Scientist: What surface does the binder cover on this bacterial DUF3850 domain-containing protein?

Colleague: A stretch of strands, a neighboring loop with aromatic residues, and several arginines. All structures and outcomes here are a model's predictions, not laboratory measurements.

Scientist: The target sequence is MKVVKKKILPEYFRVVRARKKNFEIRVDEDNVQVGDLLILEEWDGFYTGNSVRRHVKYVLRDAPSLGLKPGYCIISW

The starting antibody Fv, numbered sequentially along each chain, is VH: DVQLVESGGGLVQPGGSLRLSCTVSGISIRHNQMTWVRQAPGKGLEYIGYIDYYDDTDYADSVKGRFTISKDTSKNTVYLQMNSLRAEDTAVYYCARFSNDTQGLDLWGQGTLVTVSS VL: DIQMTQSPSTLSASVGDRVTITCQSSQNINRGNVFSWYQQKPGKAPKLLIYWTSNLQSGVPSRFSGSGSGTEFTLTISSLQPDDFATYYCAGSDEDNVVTFGQGTKLEIK

Computed backbone of the complex, before any changes:
Amino acid sequence: MKVVKKKILPEYFRVVRARKKNFEIRVDEDNVQVGDLLILEEWDGFYTGNSVRRHVKYVLRDAPSLGLKPGYCIISW
Amino acid sequence: DVQLVESGGGLVQPGGSLRLSCTVSGISIRHNQMTWVRQAPGKGLEYIGYIDYYDDTDYADSVKGRFTISKDTSKNTVYLQMNSLRAEDTAVYYCARFSNDTQGLDLWGQGTLVTVSS
Amino acid sequence: DIQMTQSPSTLSASVGDRVTITCQSSQNINRGNVFSWYQQKPGKAPKLLIYWTSNLQSGVPSRFSGSGSGTEFTLTISSLQPDDFATYYCAGSDEDNVVTFGQGTKLEIK
Repeated sequence: MKVVKKKILPEYFRVVRARKKNFEIRVDEDNVQVGDLLILEEWDGFYTGNSVRRHVKYVLRDAPSLGLKPGYCIISW
Repeated sequence: DVQLVESGGGLVQPGGSLRLSCTVSGISIRHNQMTWVRQAPGKGLEYIGYIDYYDDTDYADSVKGRFTISKDTSKNTVYLQMNSLRAEDTAVYYCARFSNDTQGLDLWGQGTLVTVSS
Repeated sequence: DIQMTQSPSTLSASVGDRVTITCQSSQNINRGNVFSWYQQKPGKAPKLLIYWTSNLQSGVPSRFSGSGSGTEFTLTISSLQPDDFATYYCAGSDEDNVVTFGQGTKLEIK
């Protein structure tokens, strides 16, 4: 299990914390895998100090036929 | 050098109210989730609640509706307003900082004693 | 709600002993919960000892170690020193950063 930290804008942080948004679209630079722990740190040009943790359940990769830009992944929990 | 200093503890009657303060130096409370934890004499640690960047709060069921956490960022101070106090609220009250790096409480004050007794 | 059940409640040991304290969580760590150990000496505030199950906090001696997976976690002190006689708390933090403590283990000198 790897711990991966990502900045998240306040608009998206709010809906993730409320468990309304259960995914992130990211550049695939950290090799996030199912079972990894994602820490989303709220960033508004500075760290607000708020965060949430989400246990990764699924990662979509290599899906240009579905419109996923090459080099990106969709991380869900 | 980071310090958290609790104050405002004392003796209070059942049904009374008391306001605790946690004055912080060395870090800004504005950008840190601040947490209250209590410890009854001879007992273990009990989570009370926290306050975040937007003043959103969480409370343990045992104190919900009776305790209110607030802060004054200009004074770098966190408050715990305790109302409708009961004998079981007798404890040392600690403030602590939740660290996004450790995902735990890595900074603690020395505590202030609250005694609820007739 | 995470419940943390700690054992033993009290442990008597001598300087130089190897001791192990166990904590059971009501929820699996792989659900985004994180696990920590705290040390508290009489009359003092707790201090964070171990975070992320096995990572030593800065300034913690290497004789302390943590391990565990699933719902079972252990704190081990490989060779007790006089400074180690204290009360130890396990704690779980849920995905919303709510912390729940075990009831504590008092480590006493024999």

How does light-chain V34A change binding?

Colleague: It erodes predicted binding. In CDR-L1, Val34 packs against target Arg53, a strand residue that much of the light chain converges on. Alanine may be too small to support it, though the variant's placement is too uncertain to tell.

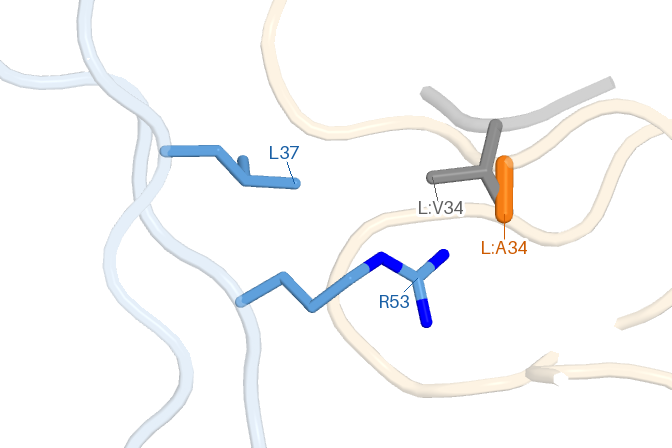
Light-chain V34A near target Leu37 and Arg53, with the old side chain gray, the new one orange and target residues blue. Dashes in these pictures mark polar contacts in a single prediction; the text follows the consensus of the predictions, so the two can differ.

Scientist: What would you expect from heavy-chain F98D?

Colleague: Weaker binding, likely, and no reliable pose emerges. Phe98 only grazes target Arg53, so contacts explain little. Its ring may help shape CDR-H3.

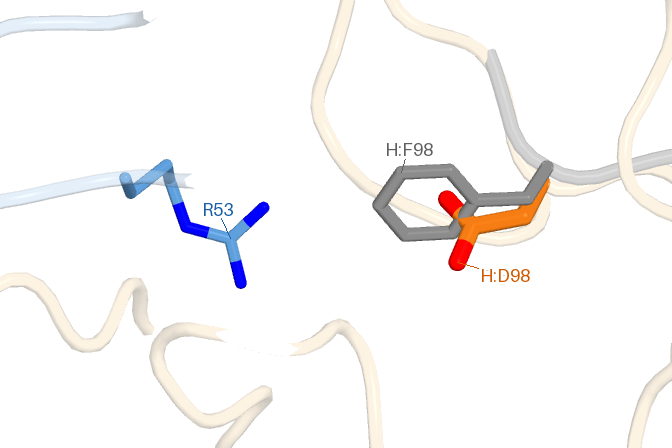
Heavy-chain F98D near target Arg53.

Scientist: Is light-chain G32R expected to increase affinity?

Colleague: No, a large decrease is expected. Gly32 hydrogen-bonds to target Arg53 through its backbone, and the variant cannot be placed with confidence. A long, positive side chain probably crowds this already basic patch.

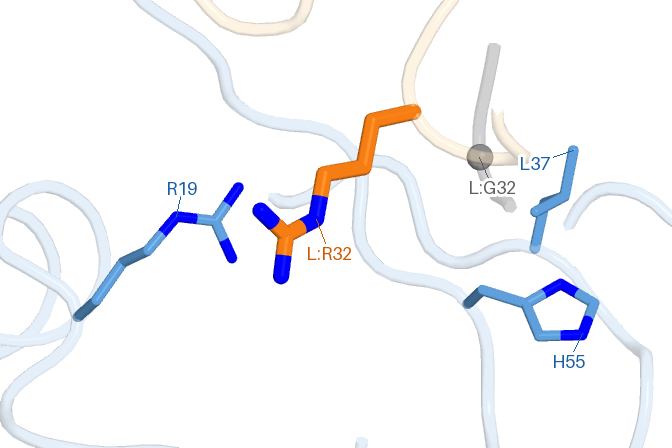
Light-chain G32R near target Arg19, Leu37 and His55.

Scientist: How does light-chain E95D affect binding?

Colleague: It leaves predicted binding about as is. The shorter acid in CDR-L3 loses a backbone hydrogen bond to target Arg53, but still packs there and keeps the salt bridges to target Arg19 and Arg54. Charge seems to matter more than reach. Glu95 stays.

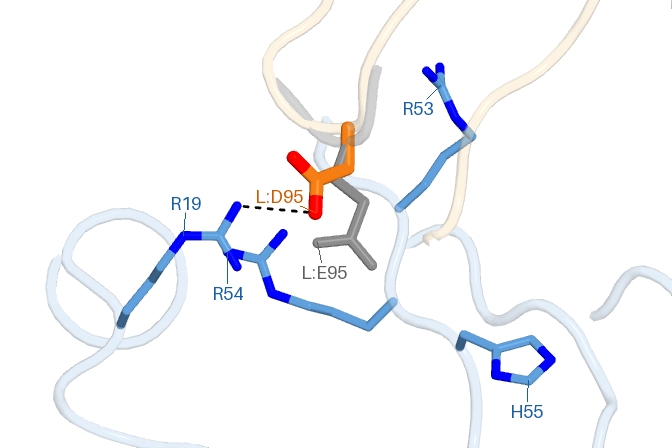
Light-chain E95D near target Arg19, Arg53, Arg54 and His55.

Scientist: What should we expect from heavy-chain D101W?

Colleague: Probably weaker binding. Asp101 in CDR-H3 forms a salt bridge with target Lys5, which tryptophan cannot make. Its bulk may also interfere, but the modelled pose is unreliable.

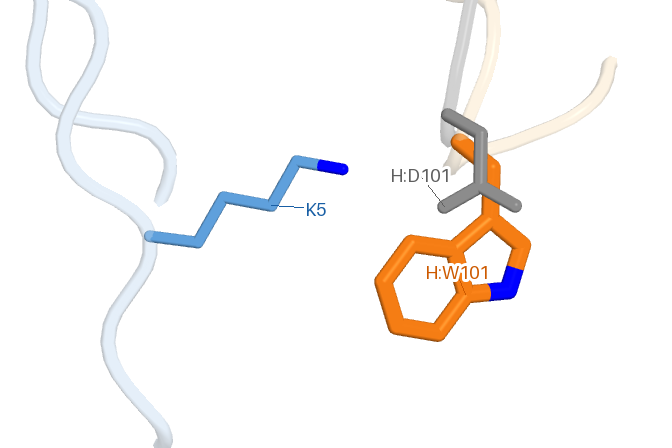
Heavy-chain D101W near target Lys5.

Scientist: Should light-chain R31N raise affinity?

Colleague: No, little change is expected. Arginine and asparagine both just brush target His55, so neither appears to contribute much. The running best is still the starting design.

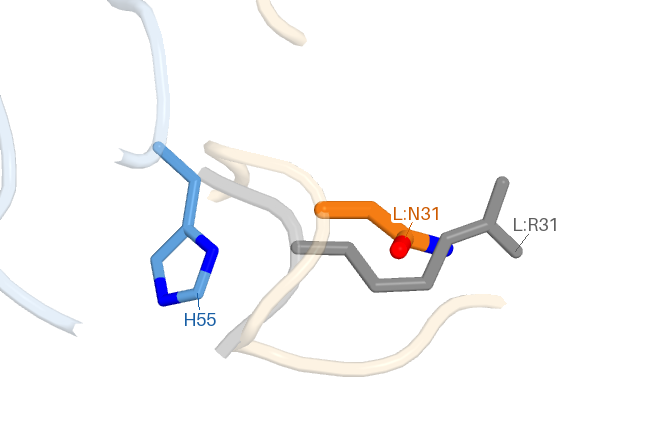
Light-chain R31N near target His55.

Scientist: What does light-chain D96G do to binding?

Colleague: It weakens it in the prediction, leaving no dependable pose. Glycine removes the acid that pairs with target Arg19 and may also loosen CDR-L3.

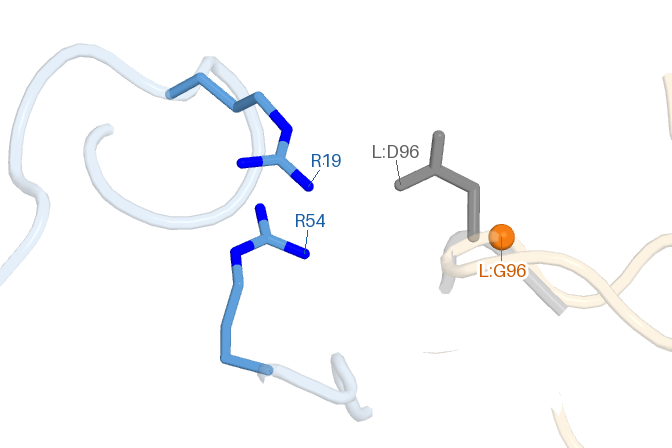
Light-chain D96G near target Arg19 and Arg54.

Scientist: What would you expect with light-chain N97D?

Colleague: Expect weaker binding, with the placement unresolved. Asn97 hydrogen-bonds to target Arg53 and to Ser51, including its backbone. Aspartate cannot donate a hydrogen bond as the amide does, which may outweigh any attraction to the arginine.

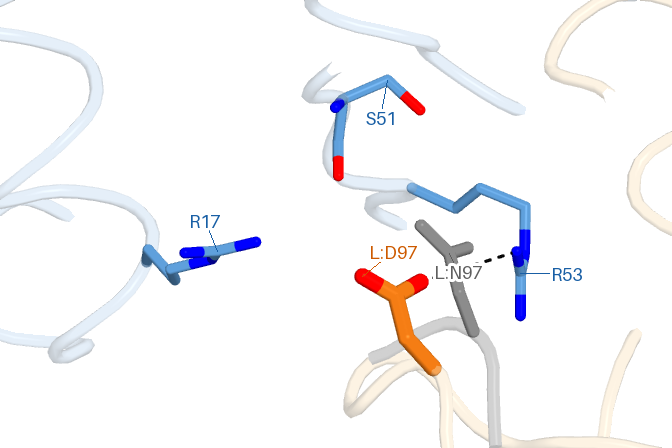
Light-chain N97D near target Arg17, Ser51 and Arg53.

Scientist: Is heavy-chain Y53R expected to increase affinity?

Colleague: No, a large drop is expected. Tyr53 in CDR-H2 lies against Phe46 and Thr48 in the target's loop, while its backbone bonds to target Asn50. No trustworthy pose remains with arginine, plausibly a poor substitute for that broad ring.

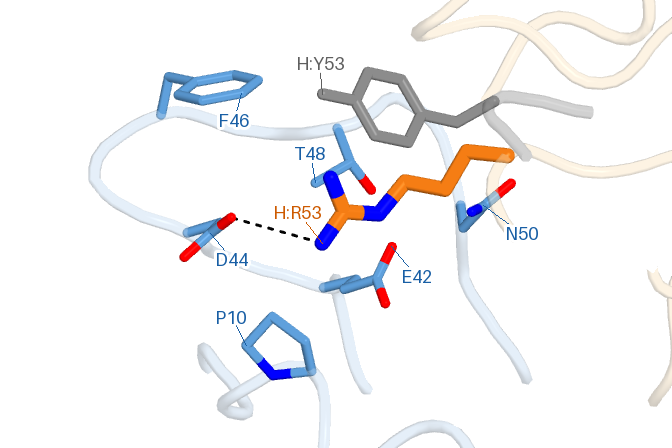
Heavy-chain Y53R near target Pro10, Glu42, Asp44, Phe46, Thr48 and Asn50.

Scientist: How does heavy-chain F98S change binding?

Colleague: It erodes predicted binding, and the pose is again uncertain. Phe98 hardly meets target Arg53, yet neutral serine suffers as aspartate does, suggesting that the missing ring matters more than charge.

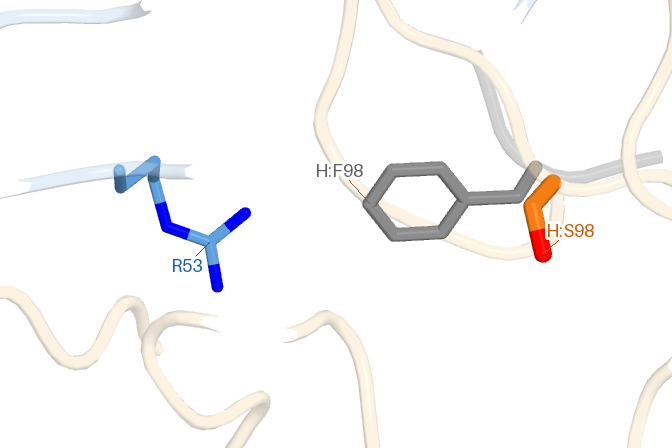
Heavy-chain F98S near target Arg53.

Scientist: What would you expect from heavy-chain D52E?

Colleague: Stronger binding, probably, and it becomes the running best. This CDR-H2 acid keeps its salt bridge to Arg17 on the target's helix and its packing on target Asn50, but loses the hydrogen bond to Asn50.

The extra length may let the interface resettle. Light-chain Asp96 now packs and pairs with Arg17, and heavy-chain Tyr54 switches its hydrogen bond from target Glu42 to Asp44. Meanwhile, heavy-chain Asp101 and Gln103 lose their respective contacts with target Lys5 and Ile39.

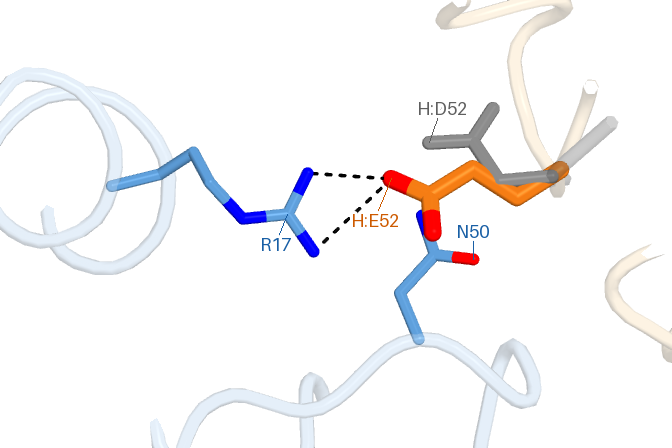
Heavy-chain D52E near target Arg17 and Asn50.

Scientist: Should heavy-chain F98W together with light-chain R31Y increase affinity?

Colleague: Yes, an increase is expected, and both join D52E in the running best. Tyr31 packs against target His55, which arginine only skims, and light-chain Ser93 gains a hydrogen bond to target Arg53. Trp98 stays aromatic and still makes little contact with Arg53. Neither mutation can be credited alone.

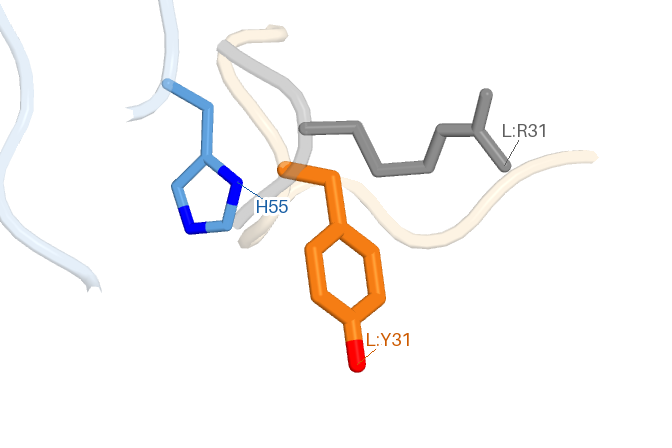
Light-chain R31Y near target His55.

Scientist: How do heavy-chain Y53H and light-chain E95L together change binding?

Colleague: They sharply erode predicted binding. His53 still packs on target Phe46 and Thr48 but loses the backbone bond to Asn50. Leu95 retains only packing on target Arg53, giving up the Arg19 salt bridge and the bonds to the strand's backbone. Heavy-chain His31 also loses its bonds to the target's loop. Despite new hydrogen bonds elsewhere, both ends of the interface seem to loosen, and either mutation could be responsible.

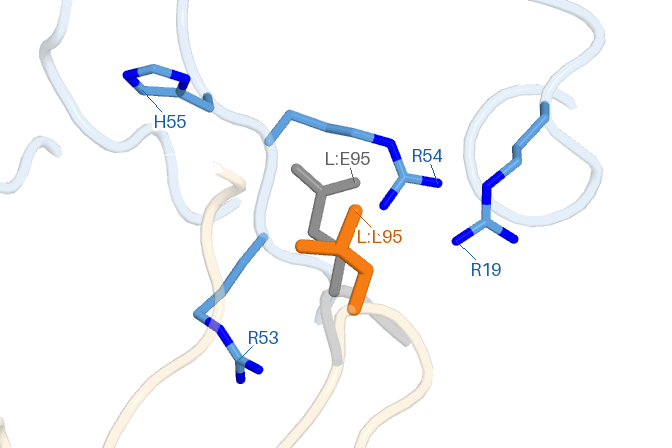
Light-chain E95L near target Arg19, Arg53, Arg54 and His55.

Scientist: What would you expect from heavy-chain Y53K with light-chain D94S?

Colleague: Much weaker binding, likely, with no credible pose. Lysine removes the ring lying on target Phe46 and Thr48. Asp94 bonds to target Arg53 through its backbone, which serine could in principle preserve. That points toward Y53K, echoing Y53R, but the effects are not separated.

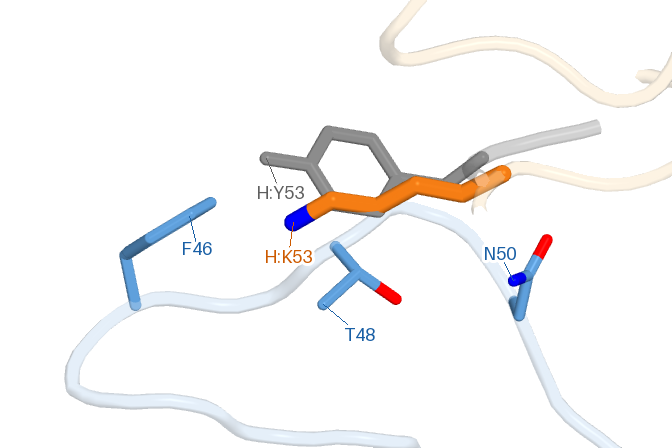
Heavy-chain Y53K near target Phe46, Thr48 and Asn50.

Scientist: Are light-chain S93T and E95L together expected to raise affinity?

Colleague: No, a decrease is expected. Thr93 keeps the backbone bond to target Arg53 but loses serine's side-chain bond. Leu95 again packs on Arg53 without glutamate's polar contacts. The heavy chain regains bonds to target Lys5, Glu42 and Asn50 while losing some hold on the loop. Lost polar pairing in CDR-L3 is a plausible cause, though neither mutation is isolated.

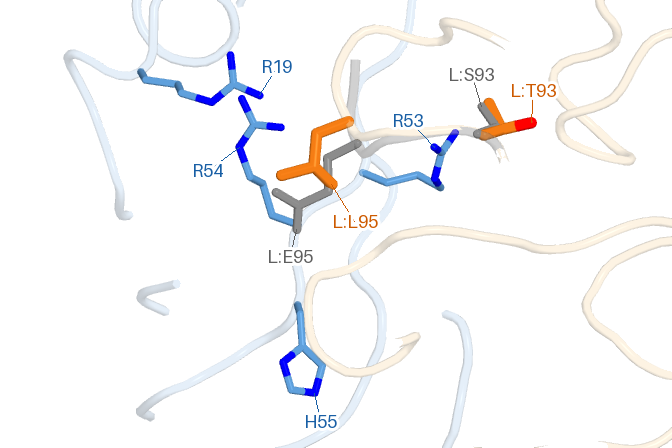
Light-chain E95L and S93T near target Arg19, Arg53, Arg54 and His55.

Scientist: What does light-chain Y31S do to binding?

Colleague: It boosts predicted binding, so Ser31 enters the running best. The packing on target His55 fades to a light touch, but neighboring light-chain Asn30 recovers a backbone hydrogen bond to His55. Serine may let CDR-L1 settle better than tyrosine does.

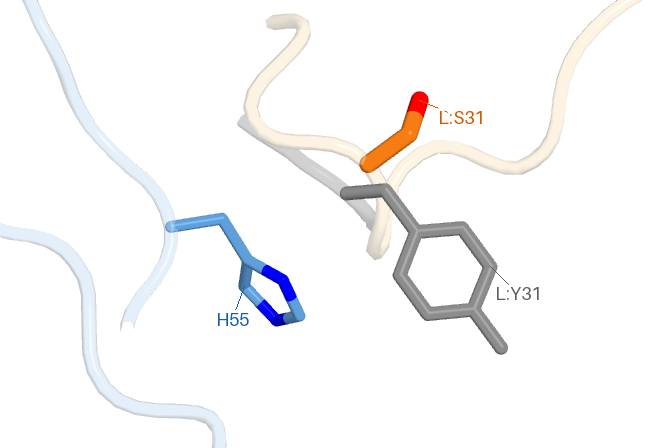
Light-chain Y31S near target His55.

Scientist: What should we expect from heavy-chain H31Y?

Colleague: Much weaker binding, probably. Both rings in CDR-H1 pack on target Phe46 and Thr48, but only histidine bonds to the backbone of Tyr47 and Thr48. Heavy-chain Tyr54 also loses its bond to target Asp44, and light-chain Glu95 those to target Arg54 and His55. Packing alone seems insufficient here.

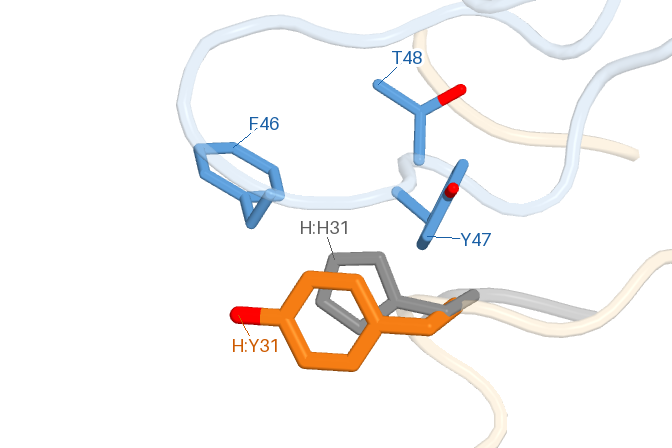
Heavy-chain H31Y near target Phe46, Tyr47 and Thr48.

Scientist: Is heavy-chain N100H expected to increase affinity?

Colleague: No, a decrease is expected. In CDR-H3, histidine keeps asparagine's hydrogen bonds to target Ser51 and the Gly49 backbone. It adds packing on Gly49, as light-chain Glu95 does on target Arg54. The contacts don't explain the decline.

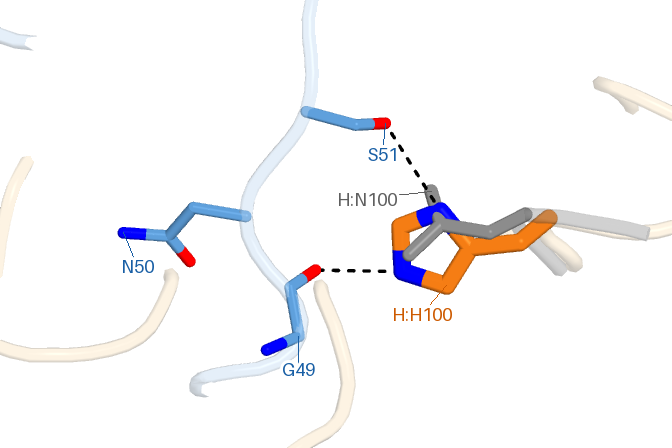
Heavy-chain N100H near target Gly49, Asn50 and Ser51.

Scientist: Which design is best overall?

Colleague: The one carrying heavy-chain D52E and F98W, with serine replacing light-chain Arg31. It is predicted to bind far better than the start, with moderate confidence in its interface.

Its sequence is VH: DVQLVESGGGLVQPGGSLRLSCTVSGISIRHNQMTWVRQAPGKGLEYIGYIEYYDDTDYADSVKGRFTISKDTSKNTVYLQMNSLRAEDTAVYYCARWSNDTQGLDLWGQGTLVTVSS VL: DIQMTQSPSTLSASVGDRVTITCQSSQNINSGNVFSWYQQKPGKAPKLLIYWTSNLQSGVPSRFSGSGSGTEFTLTISSLQPDDFATYYCAGSDEDNVVTFGQGTKLEIK

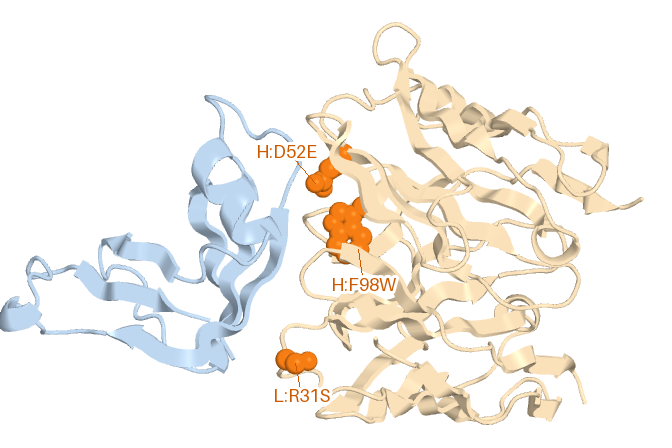
The final complex, with the target pale blue, the binder pale orange and side chains that differ from the start as orange spheres.

Scientist: So what does this target want from a binder?

Colleague: The predictions favor acids facing its Arg17, Arg19 and Arg54: glutamate at heavy-chain 52, either acid at light-chain 95 and aspartate at light-chain 96. Around target Arg53, they favor light-chain Gly32, Val34, Ser93 and Asn97 for close packing and hydrogen bonding. Light-chain Trp52, never varied, covers target Val3, Leu37 and Ile39.

Along the target's loop, they favor heavy-chain His31 and Asn100 for backbone hydrogen bonds, and Tyr53 for packing. An aromatic ring at heavy-chain 98 and serine at light-chain 31 are also preferred, despite little direct contact.

They argue against positive side chains at light-chain 32 or heavy-chain 53, stripping acids from CDR-L3, and larger rings at heavy-chain 31, 100 or 101.